The target is a bacterial toxin of the RelE/ParE family, from a type II toxin-antitoxin system. Its binding site spans a β-strand and a neighboring helical surface, where nonpolar side chains lie among charged ones.

The target sequence is: MTYRVEVSRSAARAFERAPKADRLRLERAVDALSKNPRPPGKLVKAIQGSKDAFLRMRVGNCRLTYEVDDTNRMVLILGIIHRKDLEEWLRQRH

The starting design, a 73-residue minibinder, is: DDRVIALIASNGVLLVYIYWKKDKNGELKAVVEVVKISKSDETKREFFSFDTKEEADKLAEEFVEAFRRAARQ

Co-folded model of the target and the binder:
């Protein structure tokens, strides 16, 4: 069963700006999430004090942050962030 | 509300952005921005403007369906 993938505007723009090698890795990651949004061996972290629970996936030097809505069979990609910028991104969501 | 549709398939990537933007006369238009990234990493970008969100959503769905149909061939 596959999940529909939606992308935030900022994540879509980050995808466009990414170098080709990173974009290819992100494409594979998104395809994998549509087939299994909770792959084994991936770091899943709920941030205390966060408005929403979300998941993180390592994709090369980038982190893909997303939410899963099992009721609607949907994955919402919230961000595509270089690992050095992740702490800033998380801080801005609180 | 602004939205993005993203499709990744064997024929490339389609991103469809739908948002409001003021035109030169200050009137709010519903914009559909269509981005196609080919397998060879070439990017093509097109913009379409409508008076209503319904018209914009309809065009966006037409691009989505055309992309899916092309990906199955």
């Amino acid at each position: 069963m596959t999940y529909r993938v939606e992308v935030s505007r900022s994540a879509a723009r980050a995808f466009e700006r990414a170098p080709k090698a990173d974009r290819l890795r992100l494409e594979r990651a998104v395809d994998a999430l549509s087939k299994n949004p909770r792959p084994p061996g991936k770091l899943v972290k709920a941030i205390q004090g966060s408005k929403d629970a979300f998941l993180r996936m390592r994709v090369g030097n980038c982190r893909l942050t997303y939410e899963v809505d099992d009721t609607n069979r949907m994955v919402l990609i919230l961000g595509i962030i270089h690992r050095k910028d992740l702490e800033e991104w998380l801080r801005q969501r609180h | 509300d602004d939205r993005v549709i993203a499709l990744i398939a064997s024929n490339g990537v389609l991103l469809v952005y739908i948002y409001w933007k003021k035109d030169k006369n200050g009137e709010l238009k519903a914009v559909v921005e269509v981005v196609k990234i080919s397998k060879s990493d070439e990017t093509k970008r097109e913009f379409f403007s409508f008076d209503t969100k319904e018209e914009a959503d309809k065009l966006a769905e037409e691009f989505v369906e055309a992309f899916r149909r092309a990906a199955r061939q």

All structures and binding effects here are computed, not measured, and may be mistaken. Each design is compared with the template, the best sequence up to that point, which is initially the starting design.

The first design is Y17D/R45P. Binder Y17, on strand 2, lies against target R9, A12, R13 and E16, hydrogen bonding to E16 and the A12 backbone. Binder R45, on strand 4, forms a salt bridge with target E16 but sits near the like-charged R13. As a result of Y17D/R45P, much predicted affinity is lost, and no reliable complex emerges. Aspartate probably cannot replace the broad ring, and proline may disrupt the strand.

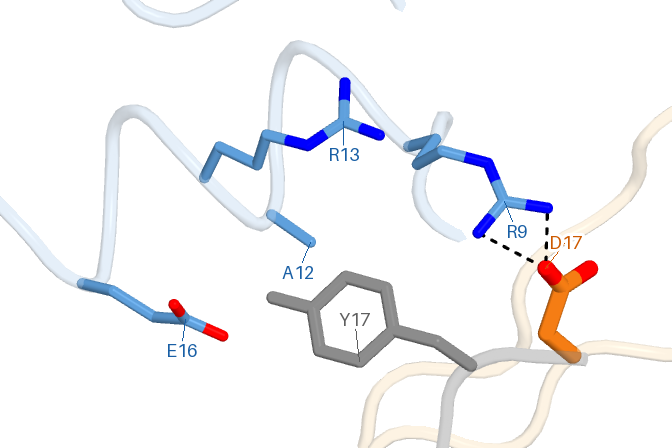
Y17D beside target R9, A12, R13 and E16, with the old side chain gray, the new one orange and target residues blue. The close-ups each come from a single predicted structure, whose polar contacts are dashed; the text follows the consensus of the predictions, so the two can differ.

In D2W/V4I, the mutations replace binder D2, a loop residue paired with target R9, and binder V4, which rests on target V7, R9 and A12 from strand 1. As for this pair, the binder ends up binding far worse in the prediction. Its placement is uncertain, and either the lost charge or the added bulk could be responsible.

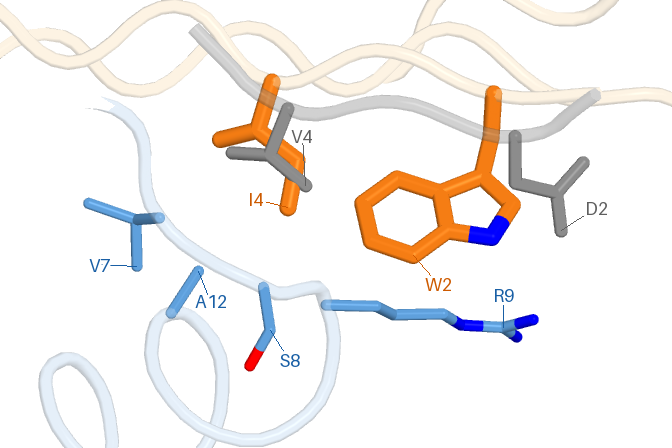
D2W/V4I near target V7, S8, R9 and A12.

Next comes Y19F/E33R. Binder Y19, on strand 2, touches target R9, while binder E33, on strand 3, forms a salt bridge with target R13. If these mutations are made, the binder is expected to bind far worse. No dependable arrangement is found. Phenylalanine keeps the ring, so the likelier problem is the charge reversal, which would set arginine against arginine.

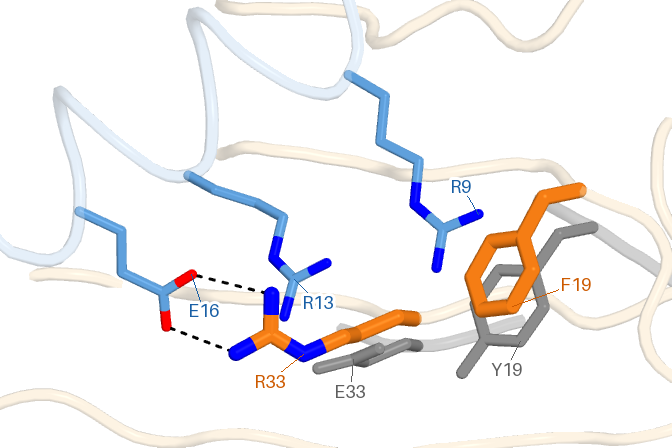
Y19F/E33R with target R9, R13 and E16.

V4F/L15V enlarges binder V4, beside target V7, R9 and A12, and shortens binder L15, which leans on target E16 from strand 2. Introduce both and what you get is a steep decline in predicted binding. The binder has no clear position. The ring may crowd the target, or valine may fall short of it.

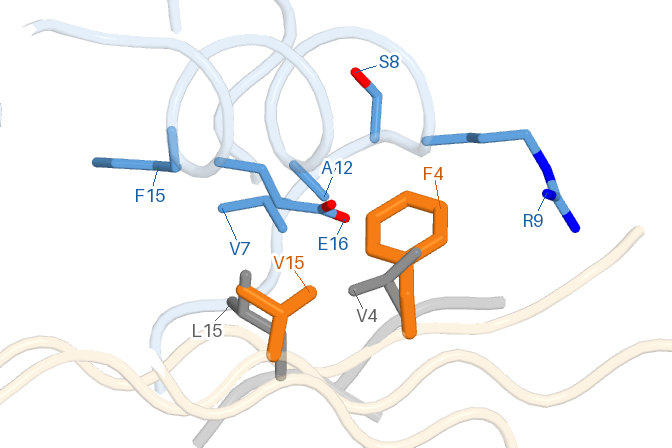
V4F/L15V among target V7, S8, R9, A12, F15 and E16.

V4Y/D41A alters the same valine along with binder D41, a strand 4 residue that touches target K20 and pairs with R23. Set against the template, the variant is predicted to bind much more weakly. Without a trustworthy complex, crowding by tyrosine cannot be told apart from loss of the salt bridge.

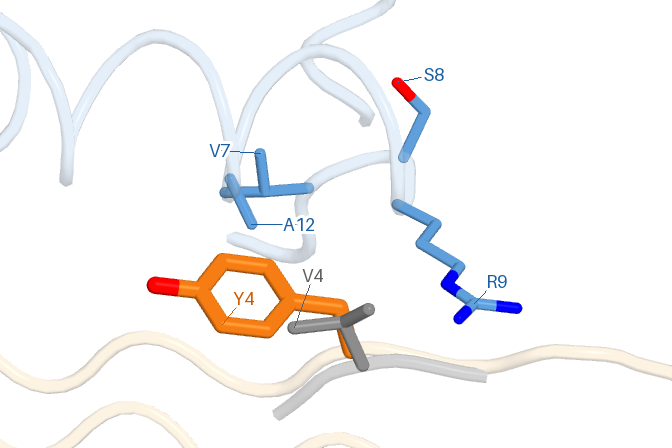
V4Y near target V7, S8, R9 and A12.

D2N/E33V neutralizes binder D2 and E33, the partners of target R9 and R13. As a result, computed affinity falls sharply, and the binding mode is unresolved. Neither replacement can form a salt bridge, which suggests that this arginine-rich patch benefits from some opposing charge.

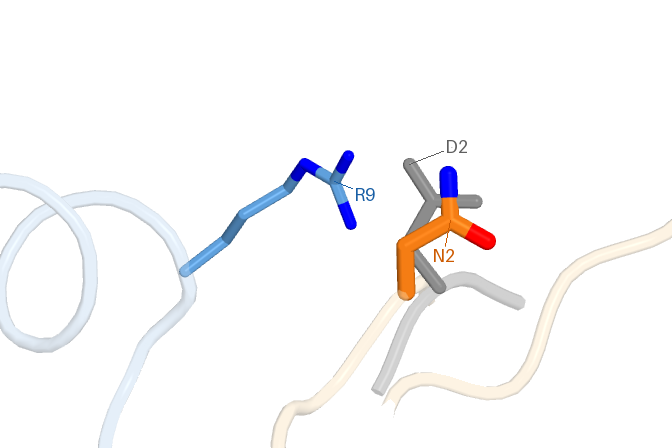
D2N beside target R9.

In I8Y/L15E, binder I8 starts on strand 1 against target E27 and V30, and binder L15 against target E16. As for these mutations, the modelled binder ends up binding far worse, with no convincing placement. Glutamate would face another glutamate, and tyrosine may be too large for its space.

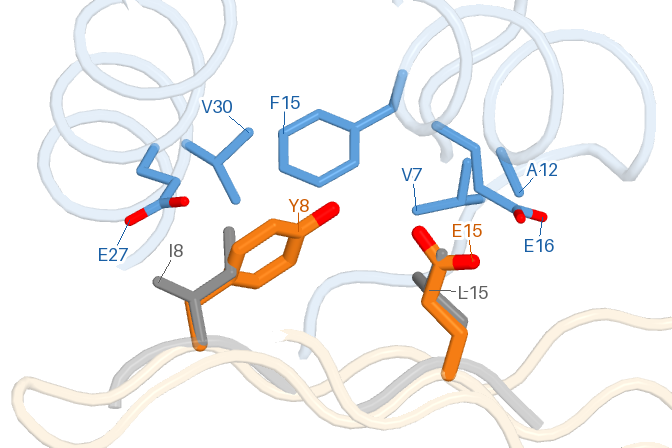
I8Y/L15E laid onto the earlier design's pose, with target V7, A12, F15, E16, E27 and V30.

V35L/I37M concerns strand 3, where binder V35 meets target E16 and binder I37 meets target F15. If both mutations are made, predicted binding is much poorer. No reliable contacts are available to explain this. Both original residues are β-branched, a shape that favors strands, so the mutations may unsettle the binder's sheet.

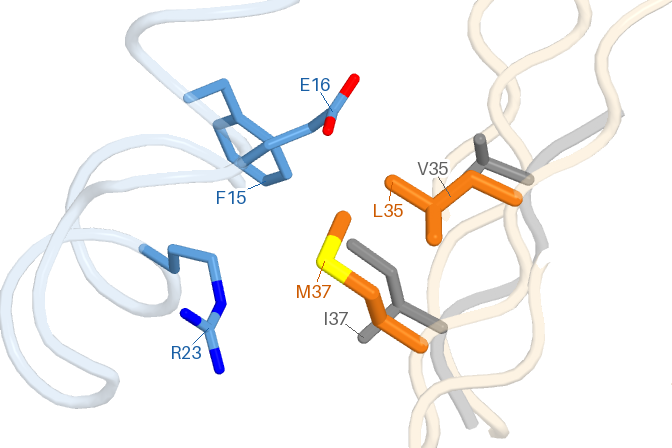
V35L/I37M near target F15, E16 and R23.

Y17F/D41F removes the hydroxyl from binder Y17, which hydrogen bonds to target A12 and E16, and replaces binder D41, the partner of target R23. Introduce them and the result is a large drop in expected binding, again without a well-defined complex. Phenylalanine can supply neither polar interaction, though either mutation might account for the drop.

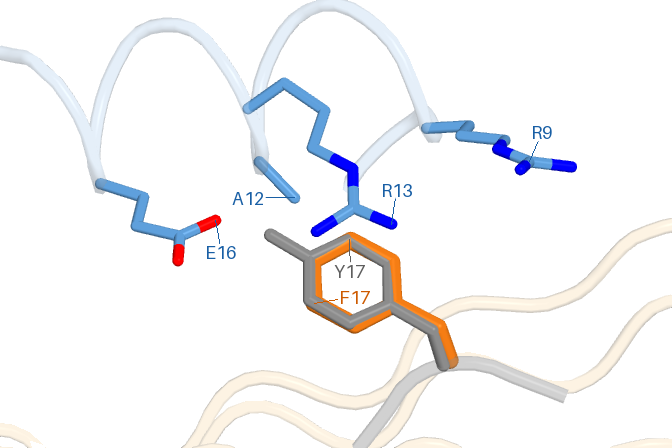
Y17F with target R9, A12, R13 and E16.

In A6M/V64A, binder A6 on strand 1 only grazes target V5 and V7, and binder V64, in the helix, has no lasting target contact. Compared with the template, the variant is predicted to bind more tightly, and it becomes the new template. Binder M6 reaches target V7 and F15, and binder D2 gains a backbone hydrogen bond to target R9. Methionine probably fills a nonpolar space that alanine leaves empty, although V64A may also contribute.

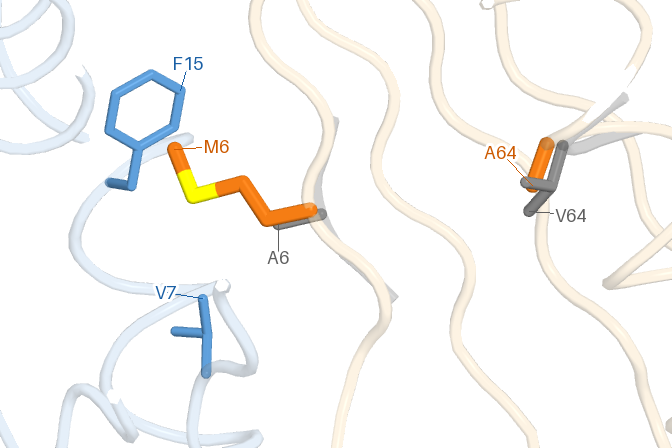
A6M/V64A, shown with target V7 and F15.

L15W/R45K changes binder L15 and R45, both in contact with target E16. As a result of the pair, predicted affinity is greatly reduced. Binder W15 covers target A12, F15 and E16, and K45 keeps the salt bridge. However, the binder loses the D2 backbone bond to target R9, the R3 contact with target L76 and the V13 contact with target F15. The large ring may gain local packing at the expense of the wider fit.

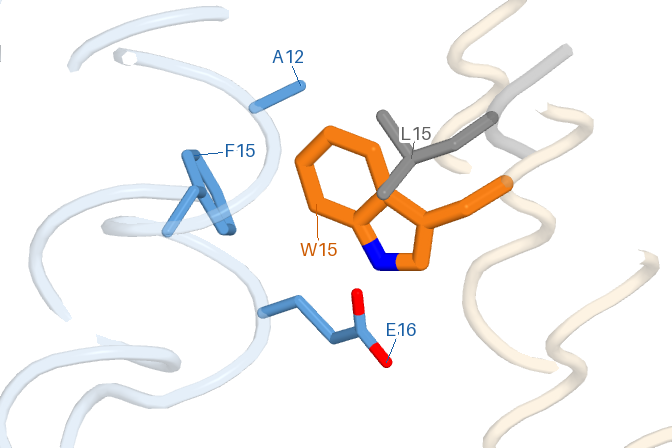
L15W against target A12, F15 and E16.

I8V/R68I trims binder I8, beside target E27 and V30, and replaces binder R68, a helix residue without a persistent target contact. As for this design, it ends up binding better in the model, and both mutations join the template. Binder V8 keeps the same neighbors, while binder M6 now touches target V30 and makes a backbone hydrogen bond with target V5. Binder Y17 gains a hydrogen bond to target R13 but loses packing against E16. The smaller valine may let strand 1 settle closer, though R68I could act indirectly.

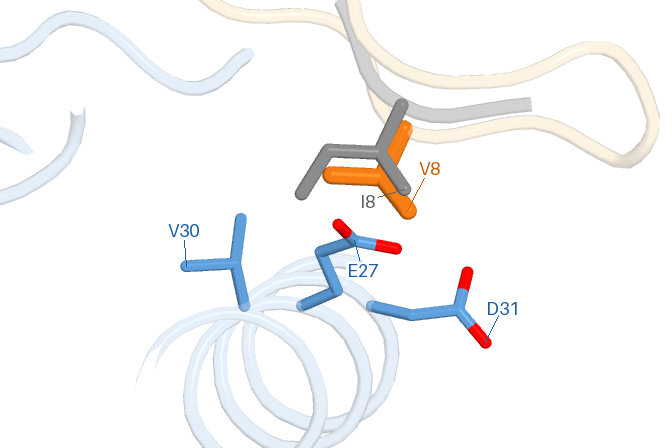
I8V near target E27, V30 and D31.

R3G/V13S replaces binder R3, which pairs with target E6 from strand 1, and binder V13, which rests on target F15 and E27 from strand 2. If these mutations are made, the binder is predicted to bind far worse. It also shifts position. Binder G3 bonds to the target R9 backbone, I5 takes over from V4 in pairing with target V7, and D2 loses its salt bridge. Binder S13 merely brushes target K20. Flexible glycine and the loss of a nonpolar anchor plausibly let the strand slip.

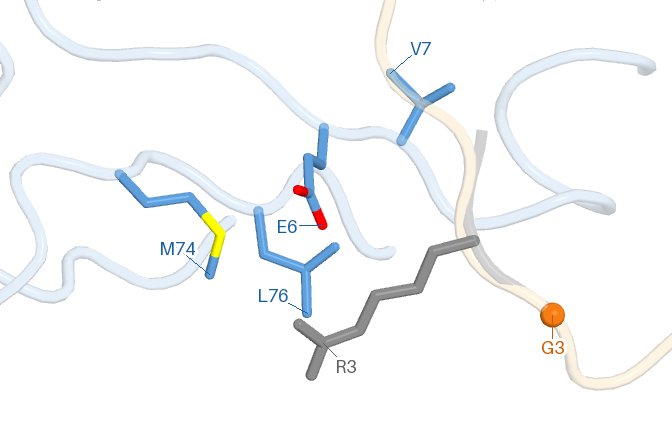
R3G with target E6, V7, M74 and L76.

D2Y/R3W puts aromatic rings in place of binder D2 and R3, the salt bridge partners of target R9 and E6. Introduce them and you get no real shift in predicted binding, so the template stands. Binder Y2 hydrogen bonds to target R9, and W3 spreads over target E6, V7, S8, L76 and L78, while binder Y19 loses touch with target R9. The new interactions appear to offset those given up.

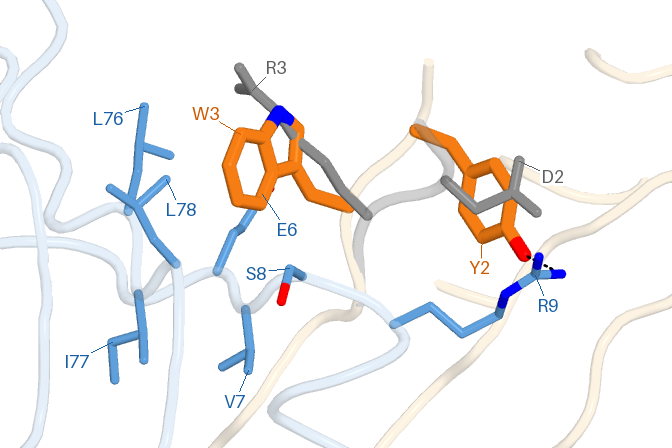
D2Y/R3W among target E6, V7, S8, R9, L76, I77 and L78.

In K22R/D41G, binder K22 on strand 2 has no consistent target contact, whereas binder D41 meets target K20 and R23. Variant and template are predicted to bind about equally, and the mutations are not kept. Binder R22 remains unengaged and G41 scarcely reaches target R23, but the backbone of binder S40 gains a hydrogen bond to target K20. The D41 salt bridge thus seems dispensable here, which casts suspicion on the mutations that accompanied D41A and D41F.

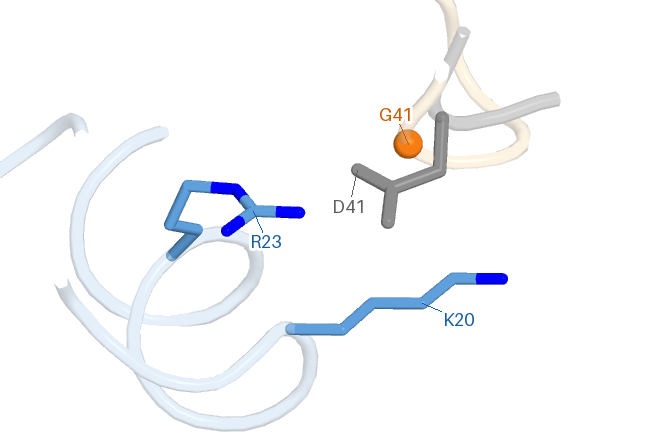
D41G beside target K20 and R23.

K39R/R45L changes binder K39, a loop residue with no stable target contact, and binder R45, which lies between attraction to target E16 and repulsion from R13. As a result, predicted affinity is gained, and this design becomes the template. Binder R39 forms a salt bridge with target E27, while L45 makes no lasting target contact. The gain may come from arginine's longer reach, from relief of the repulsion, or from both.

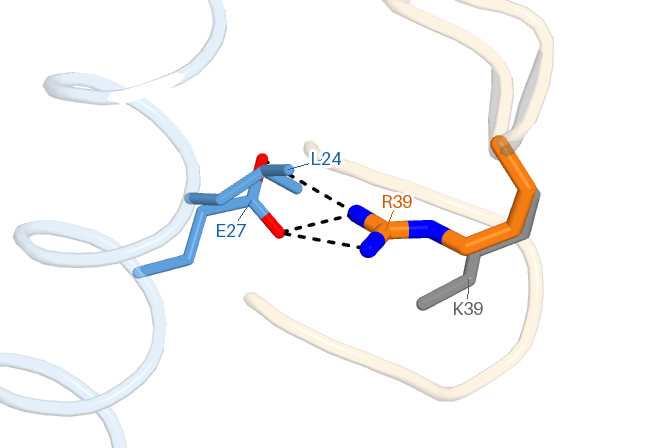
K39R near target L24 and E27.

V4I/V8L enlarges binder V4, which lies on target V7, R9 and A12 and pairs with the V7 backbone, and binder V8, beside target E27 and V30. As for these mutations, the binder ends up with far weaker computed binding. Both positions keep their contacts, with L8 adding target D31, and binder I37 gains contact with target F15. Yet binder Y17 loses its hold on target R13, and Y19 on target R9. Extra bulk on strand 1 may lift strand 2 away.

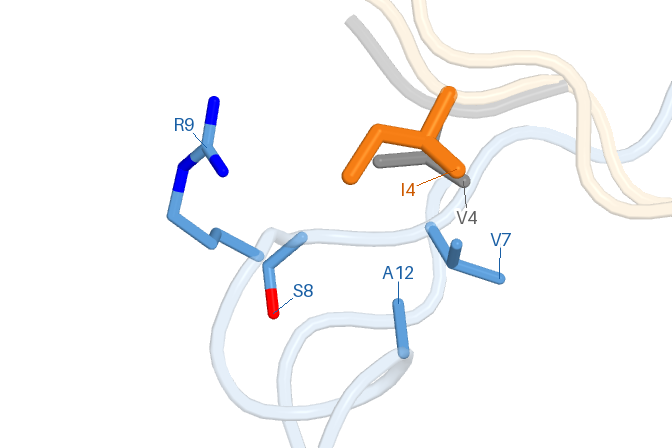
V4I with target V7, S8, R9 and A12.

R3V/V13A replaces binder R3, which pairs with target E6 near the like-charged R4, and binder V13, which contacts target F15 and E27. If both are made, the binder is expected to bind far worse, and its placement becomes uncertain. As with R3G/V13S, shrinking both side chains probably removes too much interaction, but their shares cannot be separated.

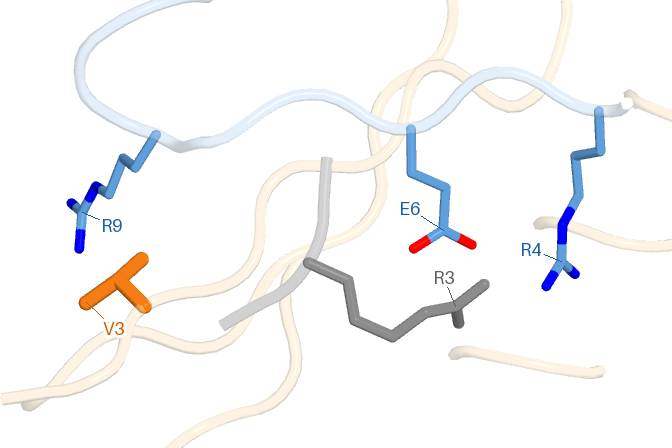
R3V laid onto the earlier design's pose, with target R4, E6 and R9.

R3T/V4I changes binder R3, the partner of target E6, and binder V4, against target V7, R9 and A12. Introduce this pair and predicted binding declines steeply. Binder T3 hardly reaches target E6. Binder I4 keeps valine's contacts, but Y19 parts from target R9 and V35 from target E16. The Y19 contact also disappears in V4I/V8L, hinting that isoleucine displaces the sheet, though the lost salt bridge may matter too.

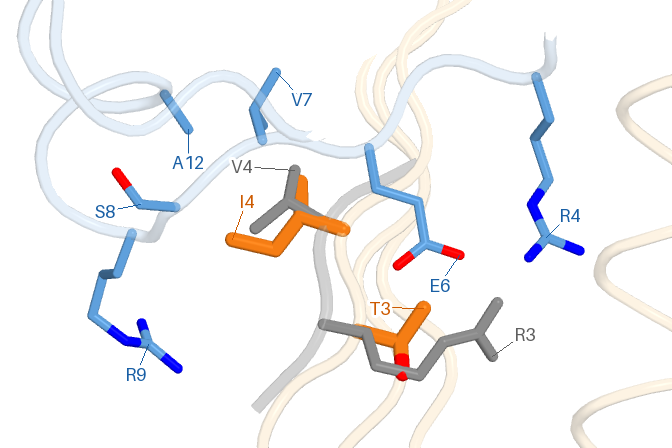
R3T/V4I among target R4, E6, V7, S8, R9 and A12.

The best design overall carries A6M/I8V/K39R/R45L/V64A/R68I. It is predicted to bind far better than the starting design, with a confidently modelled interface.

Its sequence is: DDRVIMLVASNGVLLVYIYWKKDKNGELKAVVEVVKISRSDETKLEFFSFDTKEEADKLAEEFAEAFIRAARQ

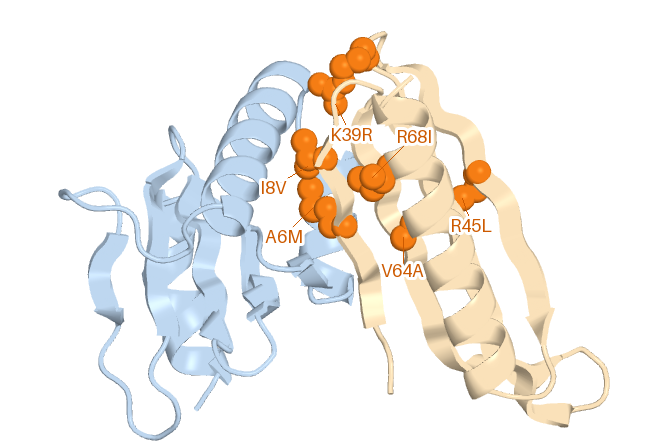
The whole final complex, with the target pale blue, the binder pale orange and side chains that differ from the start as orange spheres.

Because mutations come in pairs, preferences at single positions remain inferences. The predictions favor a binder whose first strand pairs with the target backbone at V5 and V7, carrying nonpolar side chains of closely matched size. Binder position 6 suits a long, flexible methionine reaching target V7, F15 and V30, while positions 4 and 8 suit compact valines. Every design that enlarges position 4 fares far worse. On strand 2, binder V13 and L15 cover target F15, and binder Y17 offers both a ring and a hydroxyl to the helix around target R13 and E16.

Around this core, the predictions favor complementary charges: binder D2 for target R9, R3 for target E6, E33 for target R13 and R39 for target E27. Some are negotiable, since the aromatic pair Y2/W3 serves about as well, and binder positions 41 and 45 can do without their salt bridges. What they disfavor is extra bulk at binder positions 4, 8 and 15, shrinking positions 3 and 13 together, losing the tyrosine at 17, and placing like charges opposite target R13 or E16.